# A nanobody at the pocket of a peptidylprolyl isomerase

Let's begin with a tryptophan. It sat on a helix of our target, a peptidylprolyl isomerase from Guillardia theta, in a pocket of aromatic and aliphatic side chains bordered by loops. Nobody measured binding here; every structure and outcome came from a predictive model.

The target: MVVEDMKVGEGKTAESQDTVTMKYVGRLEDGTQFDASSRFKFTIDAGEVIKGWDRGVKGMKKGGKRKLTIPPKLGYGKRGSPPEIPPNSTLIFEVELLSIS

The starting nanobody, our first baseline: EVQLQASGGGFVQPGGSLRLSCAASGSISILKFVGWFRQAPGKEREFVSAIKGGGSGTSYYADSVKGRFTISRDNSKNTVYLQMNSLRAEDTATYYCAPLYSGPVGQEYYYWGQGTQVTVSS

A model of the two together, with the target as the first chain:
């Protein structure tokens, strides 16, 4: 899994069991967008998101931006997520941490 | 947690038609997709078709059913339909409908419920 800080945020660090609000865009390796949100809330390490997100969002600070390159085993695996995500897909997420609550 | 219930299965001869219904316990407009899946004995469950719950209602089909099956929705009735035409023996399976929510969550469909049996035989 590749984690690239595009912008380092400030203040509190997002940690396990924090509830965070995210902005994101998700793409396949070929650039096809499969999902996006301007506000998405989840709790880190609570089983709510794919493993790559729990790992990649942890350690972010408010206003930070990351590019996450998530291999299939940390994403949707051999099954994919029909109709948009084929089997064995590498996922590229650009994420921004909007808040920690 | 929107629960979905498939119905409308039956026995039909090859070349026949059936329409399946997927009734939701709540609004389908909050779902990213409502998906149809099928499972024949001894085979893995496979994707058939999906429709976005809100917006334009963009629809998707597995290659094996394109041109024969049509998915549609009626958000006022919280119901999704699968019109199955030109049925073949290979379409024999238990058919399930399931919700998919937006987000980078396990975007696996979360609830399979009881399916509805479609049997295509002479």
């Amino acid at each position: 899994m590749v984690v690239e800080d595009m912008k380092v945020g400030e203040g509190k660090t997002a940690e396990s069991q924090d509830t965070v609000t995210m902005k994101y865009v998700g793409r396949l390796e070929d650039g096809t967008q499969f999902d996006a949100s301007s506000r998405f809330k989840f709790t880190i390490d609570a089983g709510e998101v794919i493993k790559g997100w729990d790992r990649g969002v942890k350690g972010m600070k408010k206003g930070g931006k990351r590019k996450l390159t998530i291999p299939p085993k940390l994403g949707y695996g051999k099954r994919g997520s029909p109709p948009e995500i084929p089997p064995n897909s590498t996922l590229i997420f650009e994420v921004e941490l909007l808040s920690i609550s | 947690e929107v629960q979905l219930q498939a119905s409308g299965g039956g026995f039909v001869q090859p070349g026949g038609s059936l329409r399946l219904s997927c009734a939701a316990s709540g609004s389908i407009s909050i779902l990213k997709f409502v998906g149809w899946f099928r499972q024949a004995p001894g085979k893995e469950r496979e994707f058939v078709s999906a429709i976005k719950g809100g917006g334009s209602g963009t629809s998707y089909y597995a290659d094996s059913v394109k041109g024969r099956f049509t998915i549609s929705r009626d958000n006022s009735k919280n119901t999704v339909y699968l019109q199955m035409n030109s049925l073949r023996a290979e379409d024999t399976a238990t058919y399930y409908c399931a919700p998919l929510y937006s987000g980078p969550v396990g975007q696996e469909y979360y609830y399979w419920g009881q399916g509805t049996q479609v049997t295509v035989s002479s």

Both chains are numbered sequentially. That tryptophan was target W53, and the binder's CDR3 laid P104 against it and against target Y24, F40, V49, I50 and F93. Nearby, binder F33, F47, A50 and Y60 gathered around the target's P83 loop.

## 1. G103→Y

Under G103→Y, the predicted interface became neither stronger nor weaker. This CDR3 glycine had offered a backbone hydrogen bond to target D35. Tyrosine kept it, reached target F34, S81, E84 and I85, and added hydrogen bonds. But binder P104 lost touch with target F93, and binder F47 with target P83, perhaps cancelling the gain. The baseline stayed.

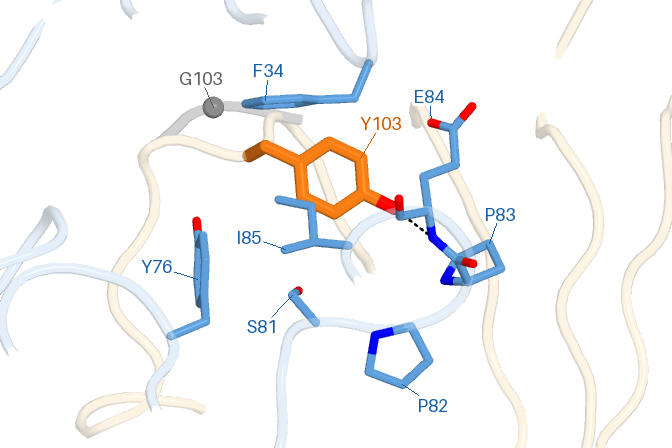
G103→Y among target F34, Y76, E84 and I85, with the old side chain gray, the new one orange and target residues blue. The close-ups each come from a single predicted structure, whose polar contacts are dashed; the text goes by what most predictions agree on, which may be fewer bonds.

## 2. V105→L

Introducing V105→L lowered predicted binding. The CDR3 valine's backbone had hydrogen-bonded to target Y76. Leucine lost that bond and only grazed the target, while binder F47 and A50 slipped off target P83. The longer side chain may have unseated the loop, and valine stayed.

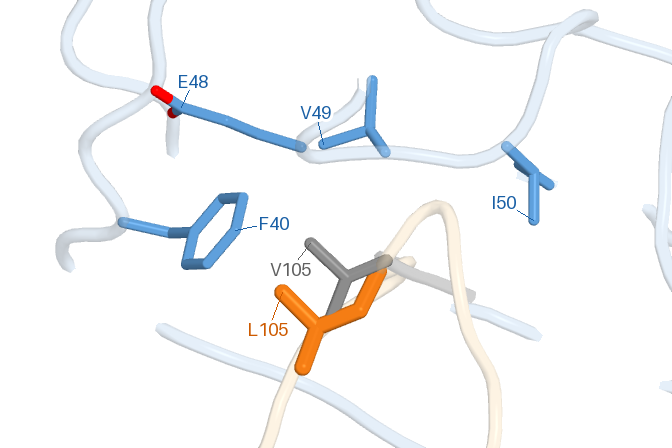
V105→L beside target F40, E48, V49 and I50.

## 3. F33→R

Edited by F33→R, the binder was expected to bind far less strongly. The CDR1 phenylalanine had rested on target P83 and E84; with arginine, the model could not place the binder reliably. A flexible, charged chain was probably a poor substitute for a flat ring against proline, even with a glutamate nearby.

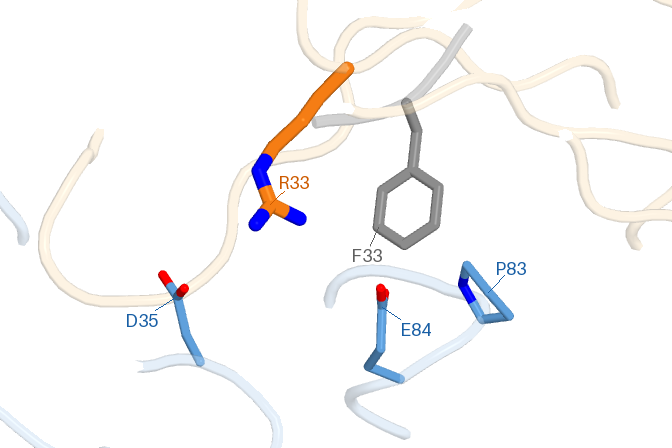
F33→R near target D35, P83 and E84.

## 4. F33→Y/Y109→V

For F33→Y/Y109→V, the prediction was weaker binding than the baseline. Tyrosine 33 kept the ring contacts and added a hydrogen bond to target E84. In CDR3, Y109 had lacked a steady partner, and valine merely brushed target G47. Binder F47 lost target P83. This step alone could not separate the replacements, and neither was kept.

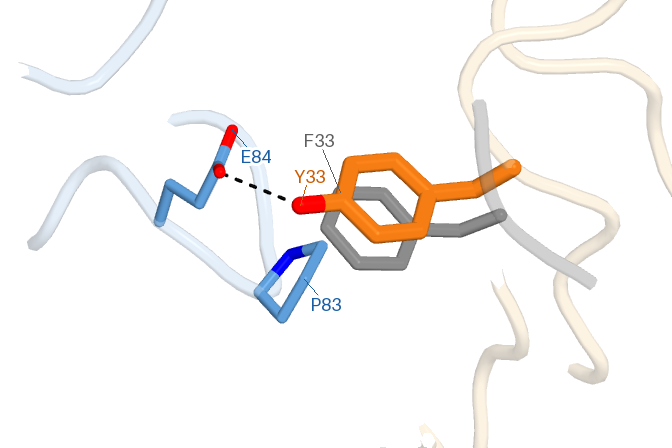
F33→Y beside target P83 and E84.

## 5. K32→N/V105→S

The K32→N/V105→S variant fell far below the baseline in predicted binding. In CDR1, K32 had formed salt bridges with target D35 and E84 and a hydrogen bond to the backbone of target F34. Asparagine removed its charge while serine made position 105 polar. No dependable complex emerged, and either change could have been responsible.

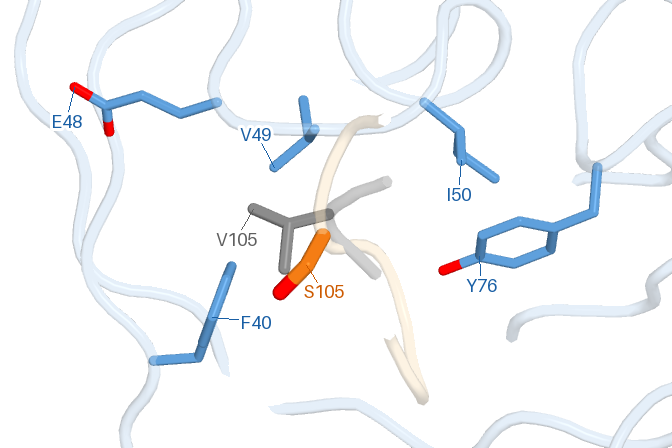
V105→S near target F40, V49, I50 and Y76.

## 6. K32→M/V105→H

Under K32→M/V105→H, the predicted interface became much weaker. Methionine offered much of lysine's reach without its charge, and histidine put a polar ring where valine had sat by target Y76. The binder's position was again uncertain, and the two effects remained entangled.

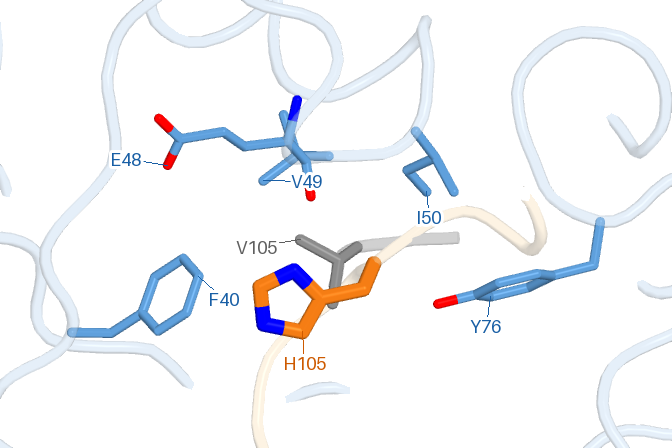
V105→H near target F40, V49, I50 and Y76.

## 7. K32→T

Introducing K32→T sharply lowered predicted binding, leaving no trustworthy arrangement of the chains. Here the lysine changed alone. Short, neutral threonine could not bridge to target D35 and E84, which suggested that losing the positive charge might also have sufficed to explain the previous two steps.

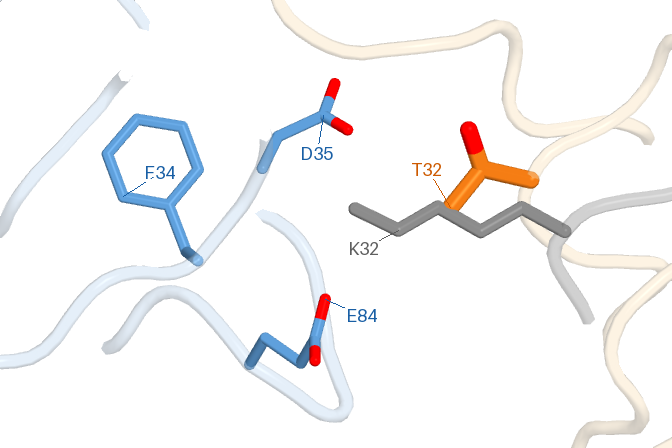
K32→T near target F34, D35 and E84.

## 8. G103→S

With G103→S, the binder was expected to bind less strongly. Serine lost glycine's backbone bond to target D35 and only skimmed target Y76 and I85. Binder S102 took up a bond to D35, and binder V105 met target F40, apparently without compensating. Since tyrosine had been tolerated, size alone seemed an unlikely cause.

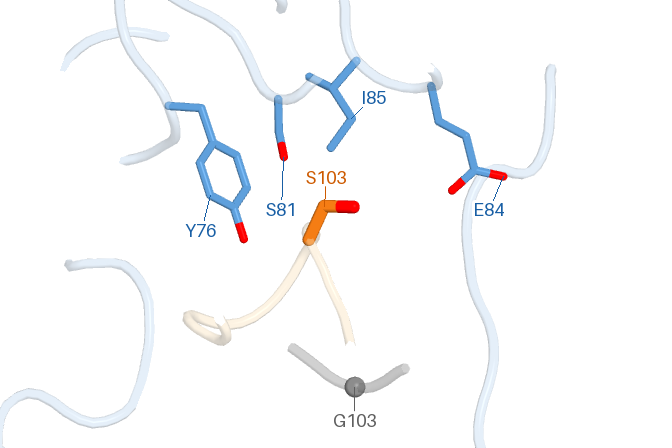
G103→S near target Y76, S81, E84 and I85, with the old binder laid onto the new pose.

## 9. F33→Y

For F33→Y alone, the call was weaker predicted binding. The ring still lay on target P83 and E84, and it gained a hydrogen bond to E84, so the contacts did not explain the decline. Possibly the hydroxyl cost more to strip of water than its bond repaid. Phenylalanine stayed.

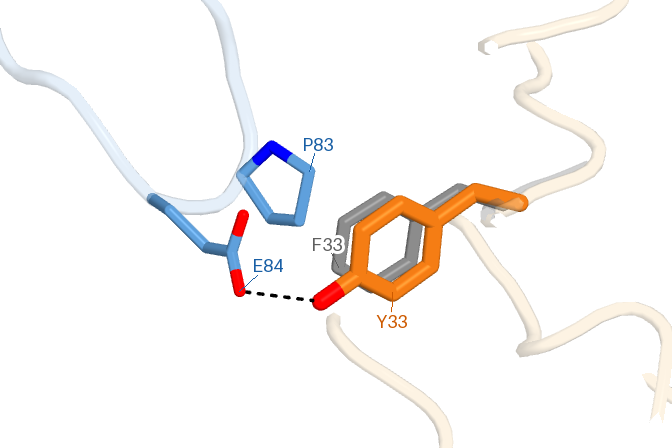
F33→Y against target P83 and E84.

## 10. A50→L

The A50→L variant badly underperformed the baseline in predicted binding. This CDR2 alanine had set its methyl group against target P83, alongside the binder's aromatic rings. With leucine, the model found no convincing fit, probably because that snug spot had no room to spare.

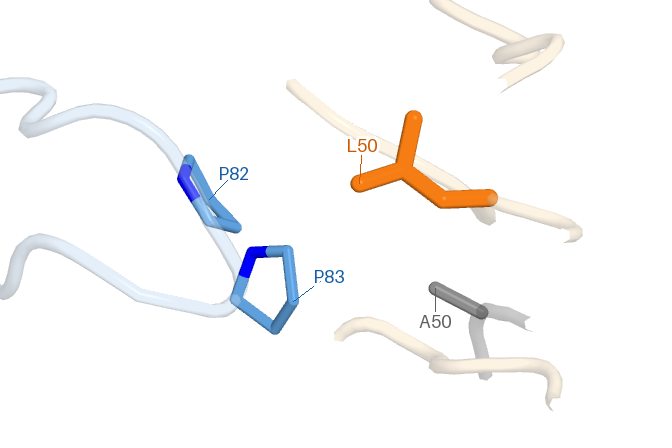
A50→L beside target P82 and P83.

## 11. A50→Q

Under A50→Q, the predicted interface became far weaker. Alanine's contact with target P83 again gave way to an unreliable complex. Greasy leucine and polar glutamine shared extra bulk, which pointed to crowding. The baseline was still the starting design.

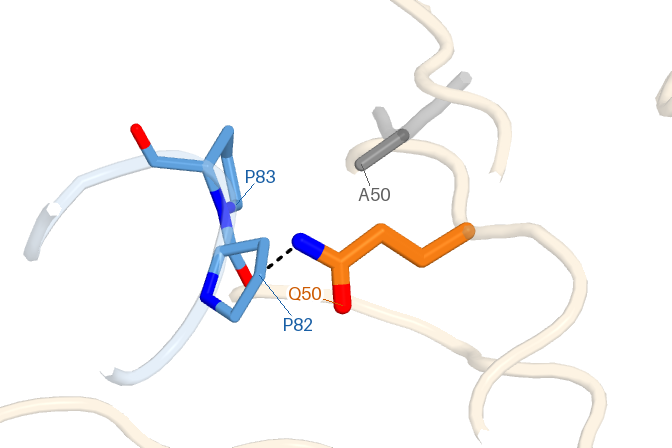
A50→Q beside target P82 and P83.

## 12. G106→I

Introducing G106→I raised predicted binding. This CDR3 glycine had only grazed the target's E48–I50 stretch. Isoleucine settled against target G47, E48 and V49 and formed a backbone-to-backbone hydrogen bond with E48. Its branched side chain plausibly covered open surface while steadying the loop. This became the baseline.

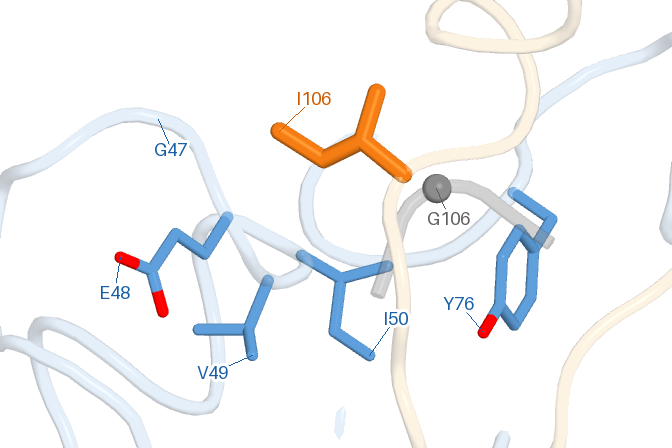
G106→I alongside target G47, E48, V49, I50 and Y76.

## 13. L100→Y/G103→N

Edited by L100→Y/G103→N, the binder was expected to bind less strongly. In CDR3, L100 had lightly touched target P82 and P83; tyrosine hydrogen-bonded to target S81. Asparagine kept the backbone bonds that G103 now made to target Y24 and D35, and added contacts with target F34 and Y76. Yet binder P104 lost target F93, so the new bonds may have come at the expense of pocket fit. The pair was dropped.

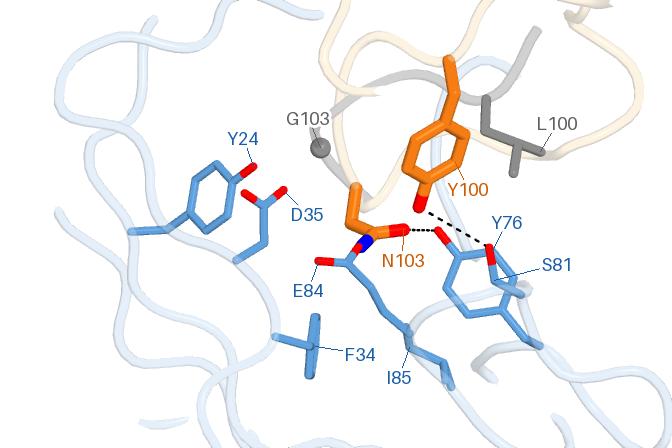
L100→Y/G103→N among target Y24, F34, D35, Y76 and S81.

## 14. A50→Y/I106→L

For A50→Y/I106→L, the prediction was far weaker binding, with no credible placement of the binder. Tyrosine brought bulk to the spot facing target P83, while leucine reshaped the side chain lying along target G47–V49. Earlier steps made position 50 the likelier cause, though leucine 106 was never tested alone.

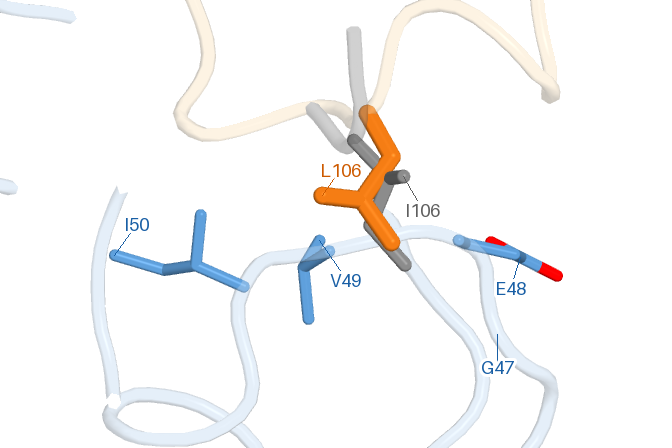
I106→L near target G47, E48, V49 and I50.

## 15. G54→S/Y109→W

The G54→S/Y109→W variant outperformed the baseline in predicted binding. Neither position 54 in CDR2 nor position 109 in CDR3 held a steady target contact before or after, so the contacts offered no explanation and neither replacement could claim the credit. Both entered the baseline.

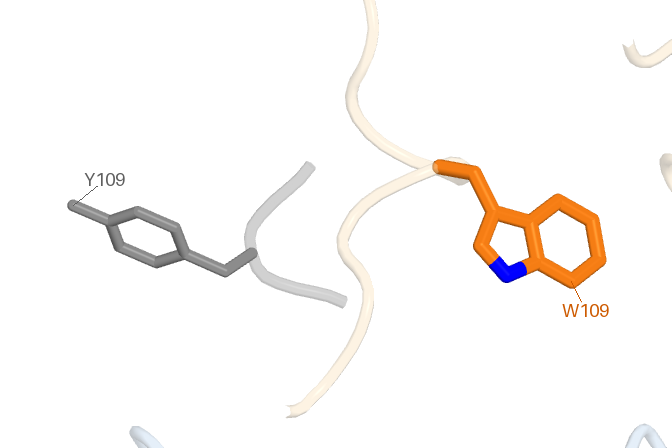
Y109→W, with the old binder laid onto the new pose and no target residue close enough to draw.

## 16. G103→A

Under G103→A, the predicted interface became stronger. Alanine preserved the backbone bonds to target Y24 and D35 and nestled against target F34 and Y76. Binder P104 and Q107 also engaged Y76, and Q107 bonded to target S81, although binder E44 lost a salt bridge with target R79. A methyl group seemed to fill this aromatic corner without disturbing the proline next door. This became the baseline.

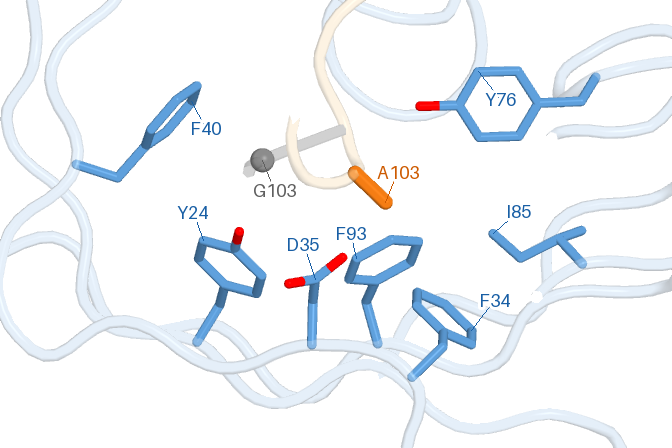
G103→A among target Y24, F34, D35, Y76 and F93.

## 17. A103→G/W109→D

Introducing A103→G/W109→D greatly lowered predicted binding. Glycine retained the backbone bonds but gave up target F34 and Y76. W109, which by now lay against target R79 and P82, became an aspartate with no lasting contact. Binder F37 also lost target P82, and binder P104 and Q107 lost target Y76. Undoing the previous step probably cost something, but aspartate's share was not isolated. The baseline stayed.

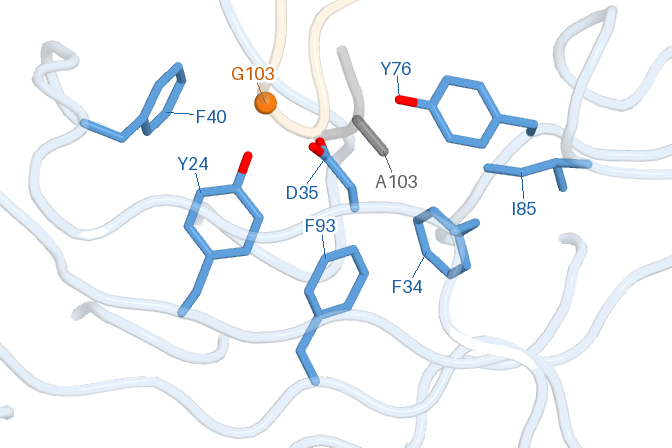
A103→G among target Y24, F34, D35, Y76 and F93.

## What this target wanted

The best design came from step 16 and carried G54→S/G103→A/G106→I/Y109→W. It was predicted to bind far better than the start, with a confidently modelled interface.

The final sequence: EVQLQASGGGFVQPGGSLRLSCAASGSISILKFVGWFRQAPGKEREFVSAIKGSGSGTSYYADSVKGRFTISRDNSKNTVYLQMNSLRAEDTATYYCAPLYSAPVIQEWYYWGQGTQVTVSS

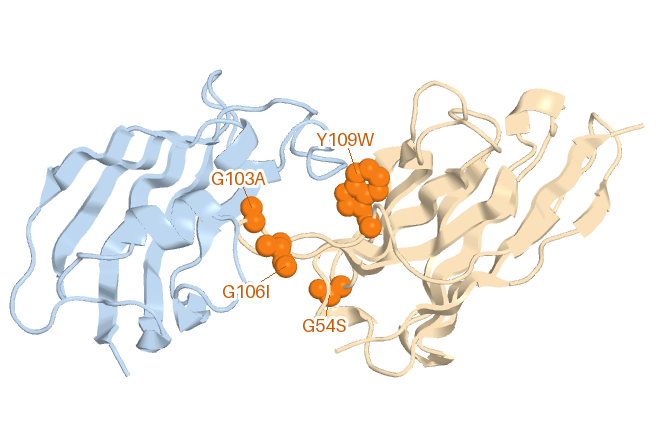
The whole final complex, with the target pale blue, the binder pale orange and side chains that differ from the start as orange spheres.

So what did the predictions favor? At the center was binder P104, never replaced, seated in the target's W53 pocket. Around it they favored compact nonpolar side chains that preserved backbone hydrogen bonds: alanine at 103 against target F34 and Y76, valine at 105, and isoleucine at 106 along target E48–I50.

At the rim, they favored lysine at binder position 32 for target D35 and E84, and phenylalanine at 33 with a small alanine at 50 against target P83. Binder F37, F47 and Y60 completed the cradle for the target's prolines. Binder W109 ended up on target R79 and P82, though its own contribution remained unresolved.

The predictions argued against removing the charge at 32, enlarging 50, putting arginine or tyrosine at 33, and lengthening 105. They also warned against chasing hydrogen bonds, since several variants gained them and fared no better.